# Exploring an antibody interface with janus-B

The target is sex-regulated protein janus-B from Ixodoidea.

Target sequence: MCSVTAALNNIADVNLEVGRSRYVLIKAYEKEDEDSYKYIVRGSVLAANHTEVYDKEQAALKAAGLESECVGGGYIIHLPDTKELKVYGNSQTYGKADHAKATEILKKQYPTYSSITWSNDVIV

Starting antibody Fv, numbered sequentially along each chain: VH: EVQLVQSGAEVKKPGASVKVSCKASGYTFNYYDIHWVRQAPGQGLEWIGGIIPKYGTTKYRQKFQGRVTMTADTSTSTVYMELSSLRSEDTAVYYCARGPMNAGGVFKDFEFFVWGQGTLVTVSS VL: DVQVTQSPSSLSASVGDRVTITCRSSQSLSGGDDDDGLSWYLHKPGKAPQLLIYEASNRVSGVPDRFSGSGSGTDFTLTISSLQPEDFATYYCMQYDGDSATFGQGTKVEIK

Folding the sequences together gives this model.
């Protein structure tokens, strides 16, 4: 029980680059207990597609002894100079993530940001 | 509000050059690339090239290589497109358009979310 | 060089009709079966082009949900589920990679 909980607690809730990222929302969970889980946000600026983002993170999660499921994707604009995050769009392969859930995770990670918003539409 | 405002219509003779400006406002100029697209009368849209203002990086469609030059002036948030050795088939409406946030000095995604109003360039004798 | 072919070149339709426009590229884009570099534009005379769909299926903010994009690899479709009077325009697909962008020849959608 303790080692299972420690694995989930040791992975970051958010790993996100500066700029416009393709992001995926990932459900990370214990191999033997799908009720022990959390959602995490992962984004990459230079990734060619959402599959590339998830495949990299899936490999890292497996190395940490965790299983995962990509539960959707989209884009995040991360502007630390103005302390803004904007979550939008979808993934062709994984569909649209629950952007409201992703935004809740981001707000917890970036409590000093002036604007953390989401939209089903493109942010221009 | 994000806006791209282009310079006015031009009339040129064959063999001349034209320089069209595109002034950006409402966003951080250096974070986004600018592309140029034209439409000749009775024809479809044609991508000419793009520039990443922060780095001065350019890419041009091969058929324009050697005749087109794109530059950016970060102090005025303005991009310029110069097309030389004009021919009658260069008669077109020229649009500037803003792509997504650039990925450093690299062109990656070509989605044109914001467009200028267009500039008619007429090449005739 | 990538060649991009739209079909049909023009069509006539009535308000309320379902309209389908296809776009075929001569080669598959980066990423293969995900995040294809294909977008759809609407263009009316005297106005700037307007992006409708990016990466095959992502609808742009403010674009009505009657517009949808689908497909992958080399074959892509724009669908207008119930044509409205403001939808009569010329539609272009555009395919890109990191080096260049290519528009299809356009599809003119006319009333009647």
């Amino acid at each position: 029980m303790c080692s299972v909980t420690a694995a989930l607690n040791n992975i970051a809730d958010v790993n996100l680059e500066v700029g416009r990222s393709r992001y995926v929302l990932i459900k990370a969970y214990e191999k033997e207990d799908e009720d022990s889980y959390k959602y995490i946000v992962r984004g990459s600026v230079l990734a060619a597609n959402h599959t590339e983002v998830y495949d990299k993170e899936q490999a890292a999660l497996k190395a940490a002894g965790l299983e995962s499921e990509c539960v959707g994707g989209g884009y995040i604009i991360h502007l630390p100079d103005t302390k803004e995050l904007k979550v939008y769009g979808n993934s062709q392969t994984y569909g649209k993530a629950d952007h409201a859930k992703a935004t809740e995770i981001l707000k917890k990670q970036y409590p000093t940001y002036s604007s953390i918003t989401w939209s089903n539409d493109v942010i221009v | 509000e994000v806006q791209l405002v282009q310079s006015g219509a031009e009339v040129k003779k064959p063999g001349a050059s034209v320089k069209v400006s595109c002034k950006a406002s409402g966003y951080t100029f250096n974070y986004y690339d600018i592309h140029w697209v034209r439409q000749a009368p009775g024809q479809g849209l044609e991508w000419i090239g793009g520039i990443i203002p922060k780095y001065g990086t350019t890419k041009y469609r091969q058929k324009f290589q050697g005749r087109v030059t794109m530059t950016a002036d970060t102090s005025t948030s303005t991009v310029y497109m110069e097309l030389s050795s004009l021919r009658s088939e260069d008669t077109a409406v020229y649009y500037c358009a803003r792509g997504p946030m650039n990925a450093g000095g690299v062109f990656k995604d070509f989605e044109f979310f914001v467009w200028g109003q267009g500039t008619l360039v007429t090449v005739s004798s | 060089d990538v060649q991009v072919t739209q079909s049909p070149s023009s069509l006539s339709a009535s308000v309320g009709d379902r309209v389908t426009i296809t776009c075929r590229s001569s080669q598959s884009l980066s990423g293969g079966d995900d995040d294809d570099g294909l977008s759809w534009y609407l263009h009316k005379p005297g106005k700037a082009p307007q992006l409708l769909i990016y990466e095959a299926s992502n609808r742009v903010s403010g674009v009505p949900d009657r517009f949808s994009g689908s497909g992958s690899g080399t074959d892509f479709t724009l669908t207008i589920s119930s044509l409205q009077p403001e939808d009569f325009a010329t539609y272009y697909c555009m395919q890109y990679d990191g080096d260049s962008a290519t528009f299809g020849q356009g599809t003119k959608v006319e009333i009647k």

All structures and binding outcomes here are computed estimates, not measurements.

1. The starting design is the first template, and the replacement is heavy G to V at position 104, where glycine makes no consistent target contact. The calculation favors this mutant, which becomes the template. The valine rests against target V45, probably adding a useful hydrophobic contact.

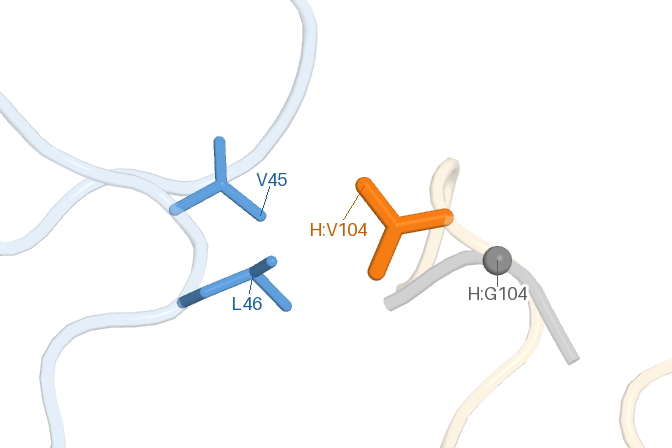
Heavy G to V at position 104 near target V45 and L46, with the old residue gray, the new orange and the target blue. These views use one predicted model apiece and draw its polar contacts as dashes; a bond that most other predictions lack is treated as absent in the text.

2. Heavy M to W at position 101 accompanies light D to L at position 34. The methionine lies against target G19, R20, I77 and L79; the aspartate hydrogen-bonds to target H50, T51 and T93. By the model, this mutant is far less likely to bind. No reliable pose emerges. Leucine's side chain cannot hydrogen-bond and tryptophan may be too bulky, so either could be responsible.

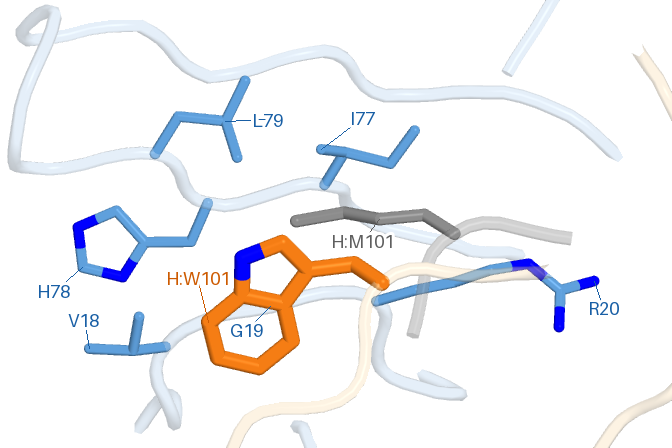
Heavy M to W at position 101 near target G19, R20, I77 and L79.

3. Heavy V to K at position 106 comes with light D to Y at position 35. The valine grazes target L46, while the aspartate forms a salt bridge with target R22 and hydrogen bonds with H50 and Q92. The pair is strongly disfavored and cannot be placed reliably. Losing the aspartate's network is a plausible cause, though the added positive charge may contribute.

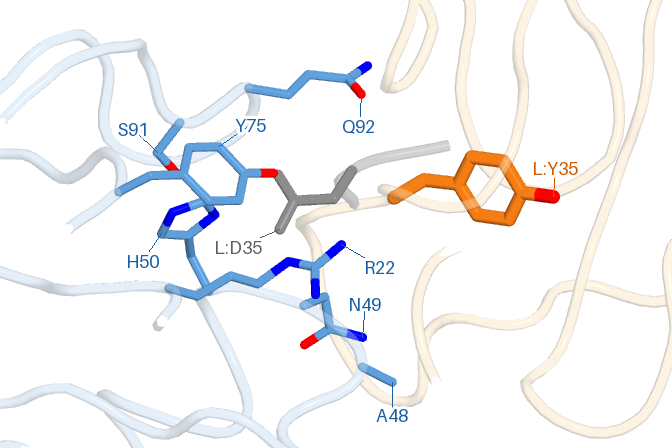
Light D to Y at position 35 near target R22, H50 and Q92.

4. Light N to Y at position 58 replaces a hydrogen-bond partner of target N90. This mutant underperforms greatly in silico. Its pose is uncertain, but the ring may not fit where the small amide does.

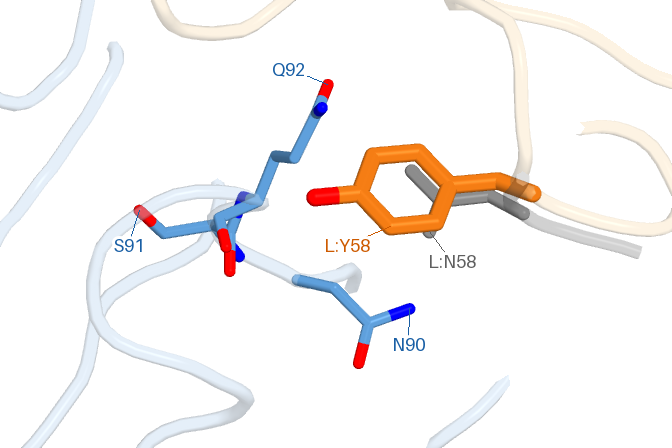
Light N to Y at position 58 near target N90, S91 and Q92.

5. This mutant combines heavy D to M at position 109, heavy E to D at position 111, light D to S at position 34 and light Y to L at position 54. In the template, heavy D109 pairs with target R20 and R22, heavy E111 brushes target R20, light D34 bonds to target H50, T51 and T93, and light Y54 contacts target V122. The calculation strongly disfavors the combination and finds no dependable pose. Removing two well-connected carboxylates is a likely reason, but neither is isolated here.

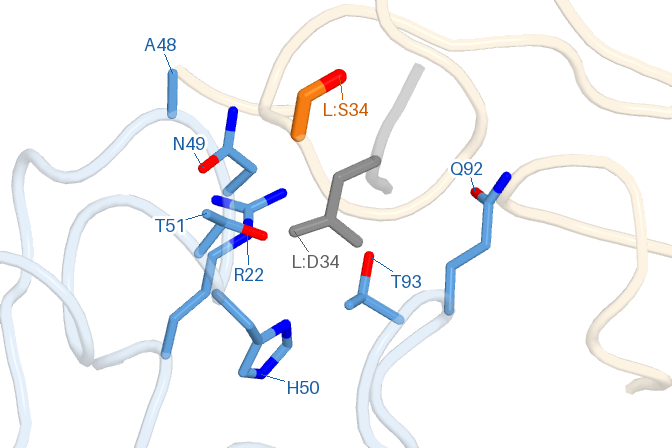
Light D to S at position 34, overlaid on the template's pose near target H50, T51 and T93.

6. Light G to D at position 31 changes a residue whose backbone hydrogen-bonds to target N49. Binding is less likely, by the model. With no trustworthy pose, one can only suggest that this loop needs glycine's small size or flexibility.

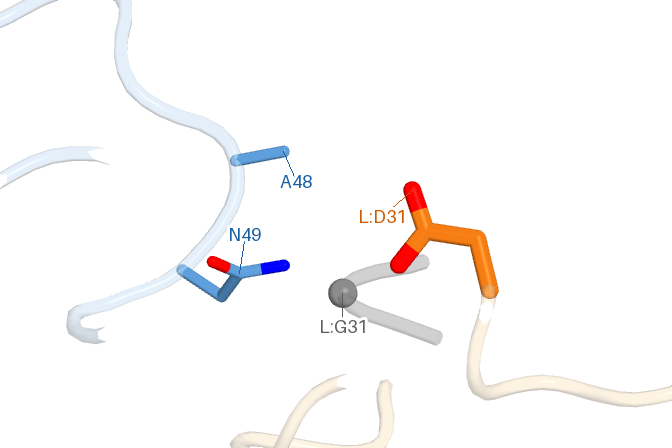
Light G to D at position 31, overlaid on the template's pose near target A48 and N49.

7. Heavy V to T at position 114 joins light G to I at position 31. The valine skims target V124, and the glycine bonds to target N49. In silico, the mutant underperforms by a wide margin, and its placement is unresolved. This fits a preference for glycine, although the threonine may also matter.

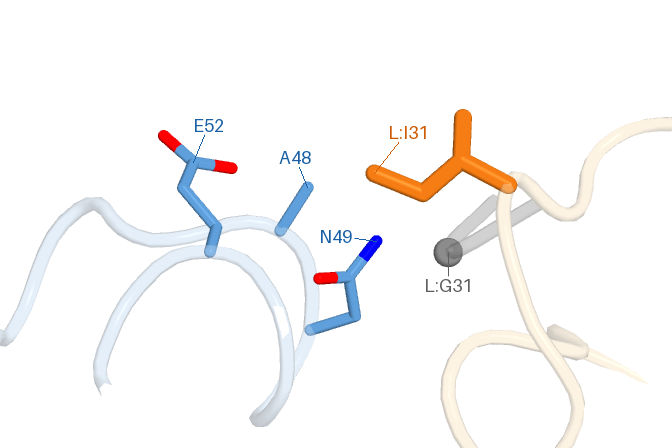
Light G to I at position 31, overlaid on the template's pose near target A48, N49 and E52.

8. Heavy M to F at position 101 is paired with heavy A to L at position 103. The methionine covers target G19, R20, I77 and L79, and the alanine just reaches G19. The mutant outperforms the template in silico, so both replacements carry forward. Phenylalanine keeps the same partners, while leucine grazes target L79. The rigid ring may fill this patch better, but the credit cannot be divided.

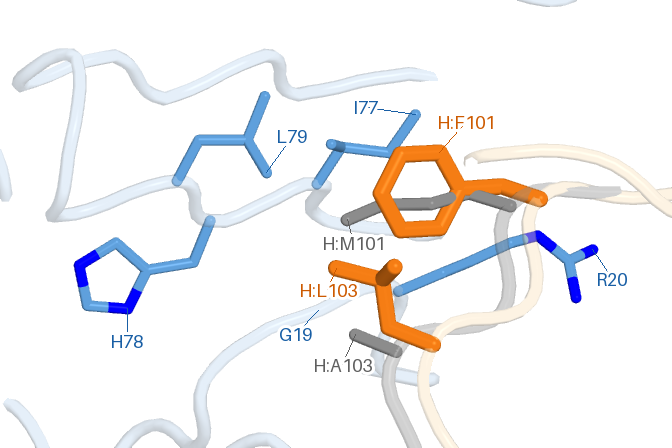
Heavy M to F at position 101 and A to L at position 103 near target G19, R20, I77 and L79.

9. The replacements are heavy P to I at position 100, heavy N to Y at position 102, light D to G at position 35 and light N to S at position 58. Heavy P100 brushes target R20, heavy N102 has no regular partner, light D35 engages target R22, N49, H50 and Q92, and light N58 bonds to target N90. The calculation disfavors this set. Isoleucine presses against target R20, but tyrosine and glycine find no lasting contacts and serine scarcely reaches target N90. The lost polar bonds probably outweigh any added packing.

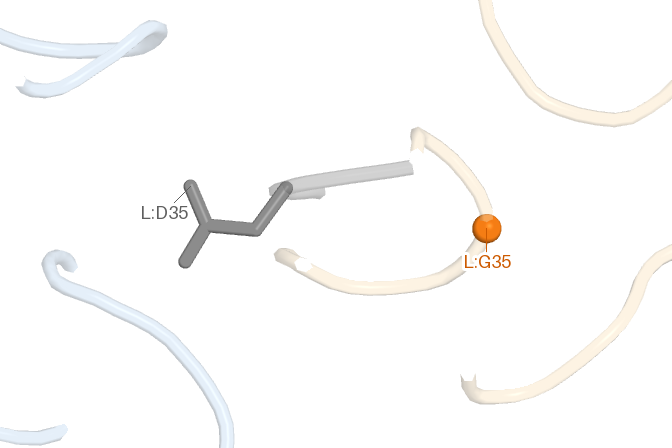
Light D to G at position 35, with the template overlaid on the mutant's pose and no target residue close enough to draw.

10. Heavy P to Y at position 100 alters only the proline that brushes target R20. The model rates this mutant less likely to bind. Tyrosine, like isoleucine before it, gains contact with R20, which suggests that proline's shaping of the loop matters more than extra packing.

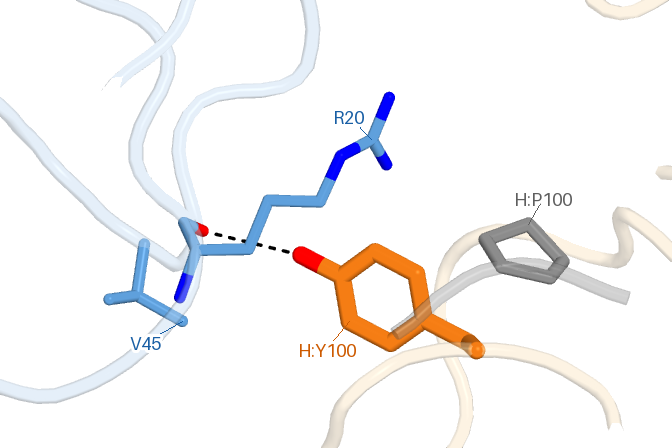
Heavy P to Y at position 100 near target R20 and V45.

11. The heavy chain receives Y to F at position 31, K to Q at position 108, E to L at position 111 and F to P at position 113. The tyrosine contacts target L79, the glutamate grazes target R20 and the phenylalanine meets target V122. The lysine touches target L46 and A47 but sits near the like-charged R22. Strongly favored by the calculation, this mutant becomes the template. Heavy F31 keeps target L79, while heavy Q108 and L111 make only glancing contacts. Heavy P113, V2 and V114 now gather against target I123, and heavy Y32 hydrogen-bonds to the backbone of target V124. Reduced repulsion and a closer fit around the target's C-terminus may both help, though no replacement is tested alone.

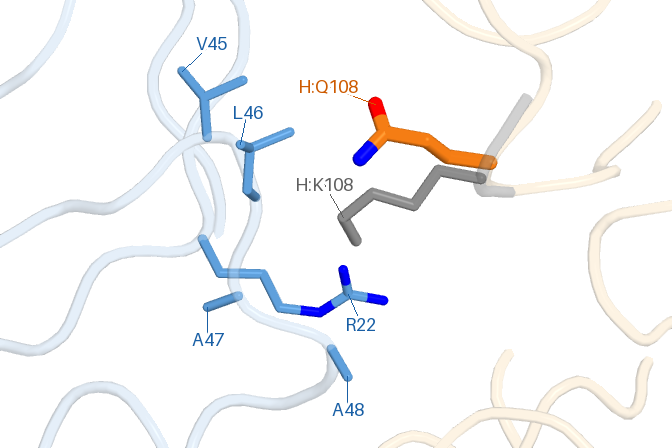
Heavy K to Q at position 108 near target R22, V45, L46 and A47.

12. Heavy L to V at position 103 and light A to Y at position 56 change residues that skim target L79 and Q92, respectively. Binding becomes far less likely, by the model. Both new side chains remain peripheral, but heavy D109 loses its salt bridge to target R22, and contacts from heavy V2 and light G31 disappear. The damage therefore seems indirect.

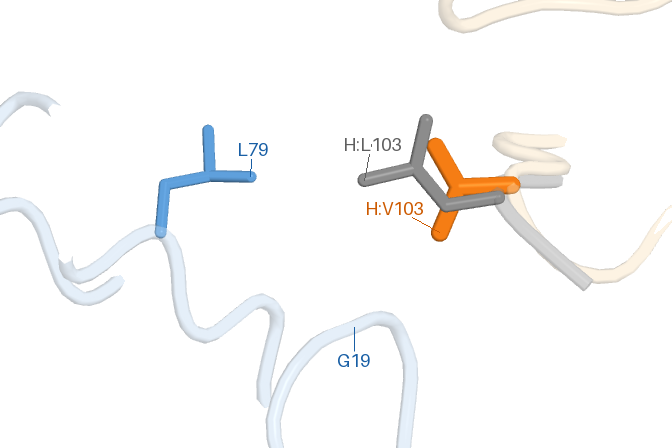
Heavy L to V at position 103 near target G19 and L79.

13. Heavy F to V at position 31 shrinks a side chain resting on target L79. The mutant performs about equally in silico, and the template stays. Valine loses that contact while heavy P100 settles against target R20, so the ring's contribution appears small or readily offset.

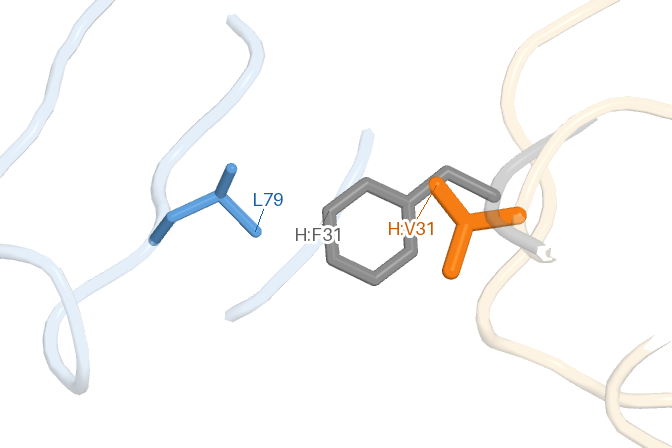
Heavy F to V at position 31 near target L79.

14. Light S to R at position 57 replaces a residue in marginal contact with target Q92. The calculation disfavors it heavily. Arginine also only grazes Q92, while heavy V2 and P113 lose target I123 and light G31 loses target N49. Local contacts do not explain this; the large, charged side chain may shift the whole fit.

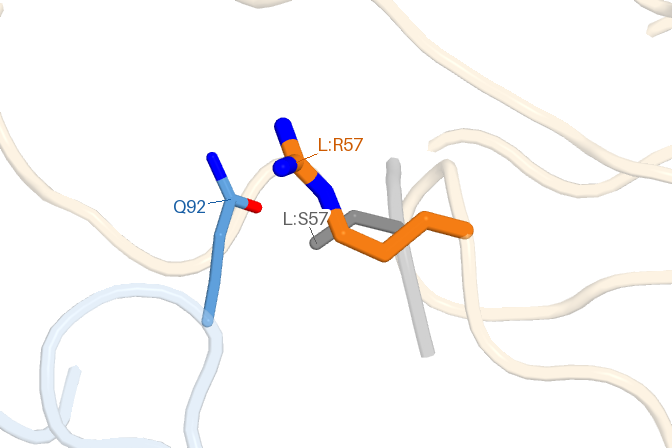
Light S to R at position 57 near target Q92.

15. Heavy D to G at position 109 changes the salt-bridge partner of target R20 and R22. This mutant is much less likely to bind, by the model, and has no credible pose. Together with mutant 5, it suggests that these arginines need a negative partner, although glycine may also loosen the loop.

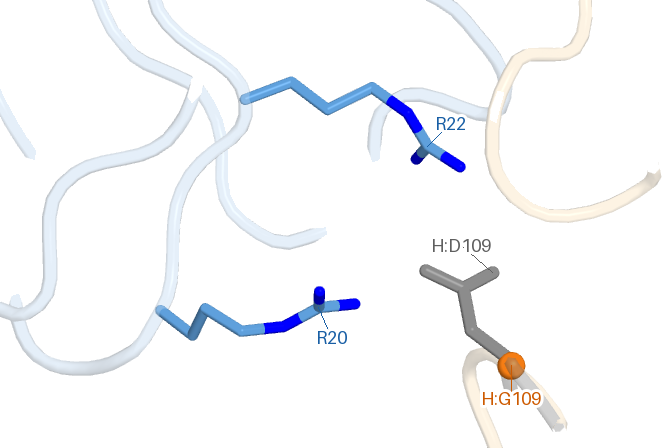
Heavy D to G at position 109 near target R20 and R22.

16. Light G to L at position 31 accompanies light D to Q at position 36. The glycine bonds to target N49, and the aspartate holds target Q92 through both backbone and side chain. The pair underperforms sharply in silico. Both backbone bonds survive, but the side-chain bond and packing with Q92 vanish. That loss, the removal of glycine, or both could account for the result.

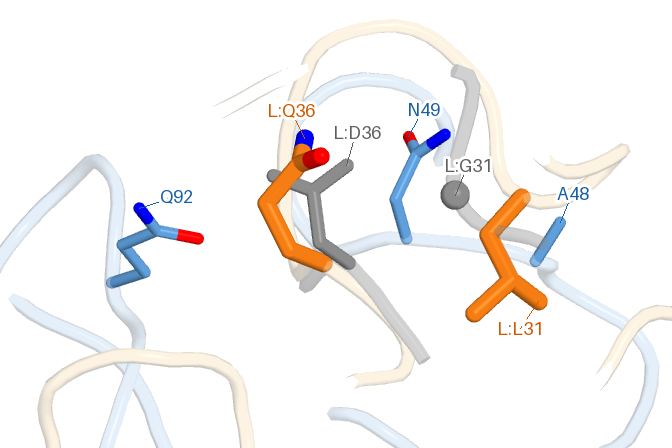
Light G to L at position 31 and D to Q at position 36 near target A48, N49 and Q92.

17. Light E to D at position 55 comes with light V to E at position 60. The glutamate bonds to target R22 and Y75, and the valine leans on target V122. The calculation strongly disfavors the mutant. Light D55 keeps both partners, but light E60 trades hydrophobic packing for a hydrogen bond to the backbone of target V124. Heavy V2, Y32 and V114 lose their hold on that tail, suggesting that the new charge displaces it.

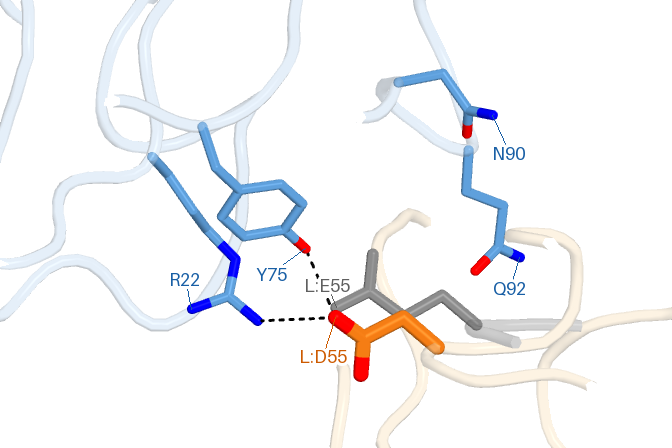
Light E to D at position 55 near target R22 and Y75.

The best design overall is mutant 11, which the model finds far more likely to bind than the start. It carries heavy F31, F101, L103, V104, Q108, L111 and P113, with the light chain unchanged.

Final sequence: VH: EVQLVQSGAEVKKPGASVKVSCKASGYTFNFYDIHWVRQAPGQGLEWIGGIIPKYGTTKYRQKFQGRVTMTADTSTSTVYMELSSLRSEDTAVYYCARGPFNLVGVFQDFLFPVWGQGTLVTVSS VL: DVQVTQSPSSLSASVGDRVTITCRSSQSLSGGDDDDGLSWYLHKPGKAPQLLIYEASNRVSGVPDRFSGSGSGTDFTLTISSLQPEDFATYYCMQYDGDSATFGQGTKVEIK

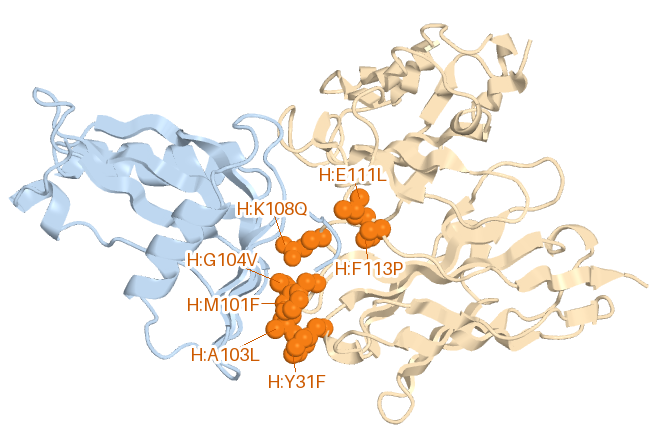
The final complex, with the target pale blue, the binder pale orange and side chains that differ from the start as orange spheres.

The predictions favor a binder with well-placed acidic side chains: heavy D109 for target R20 and R22, light D35 and E55 for target R22, and light D34 to D36 for hydrogen bonds around target H50, T51, Q92 and T93. Around this polar core, they favor hydrophobic contacts: heavy F101 by target I77 and L79, valine at heavy position 104, light Y54 and V60 on target V122, and heavy V2, P113 and V114 around target I123. Neutral heavy Q108 belongs to the favored combination, while heavy position 31 tolerates a smaller side chain.

The predictions also favor keeping light G31, light N58 and heavy P100. They argue against removing the core carboxylates, putting bulky residues at light positions 56 to 58 and, more tentatively, placing positive charge near target R22 or negative charge against the target's hydrophobic tail.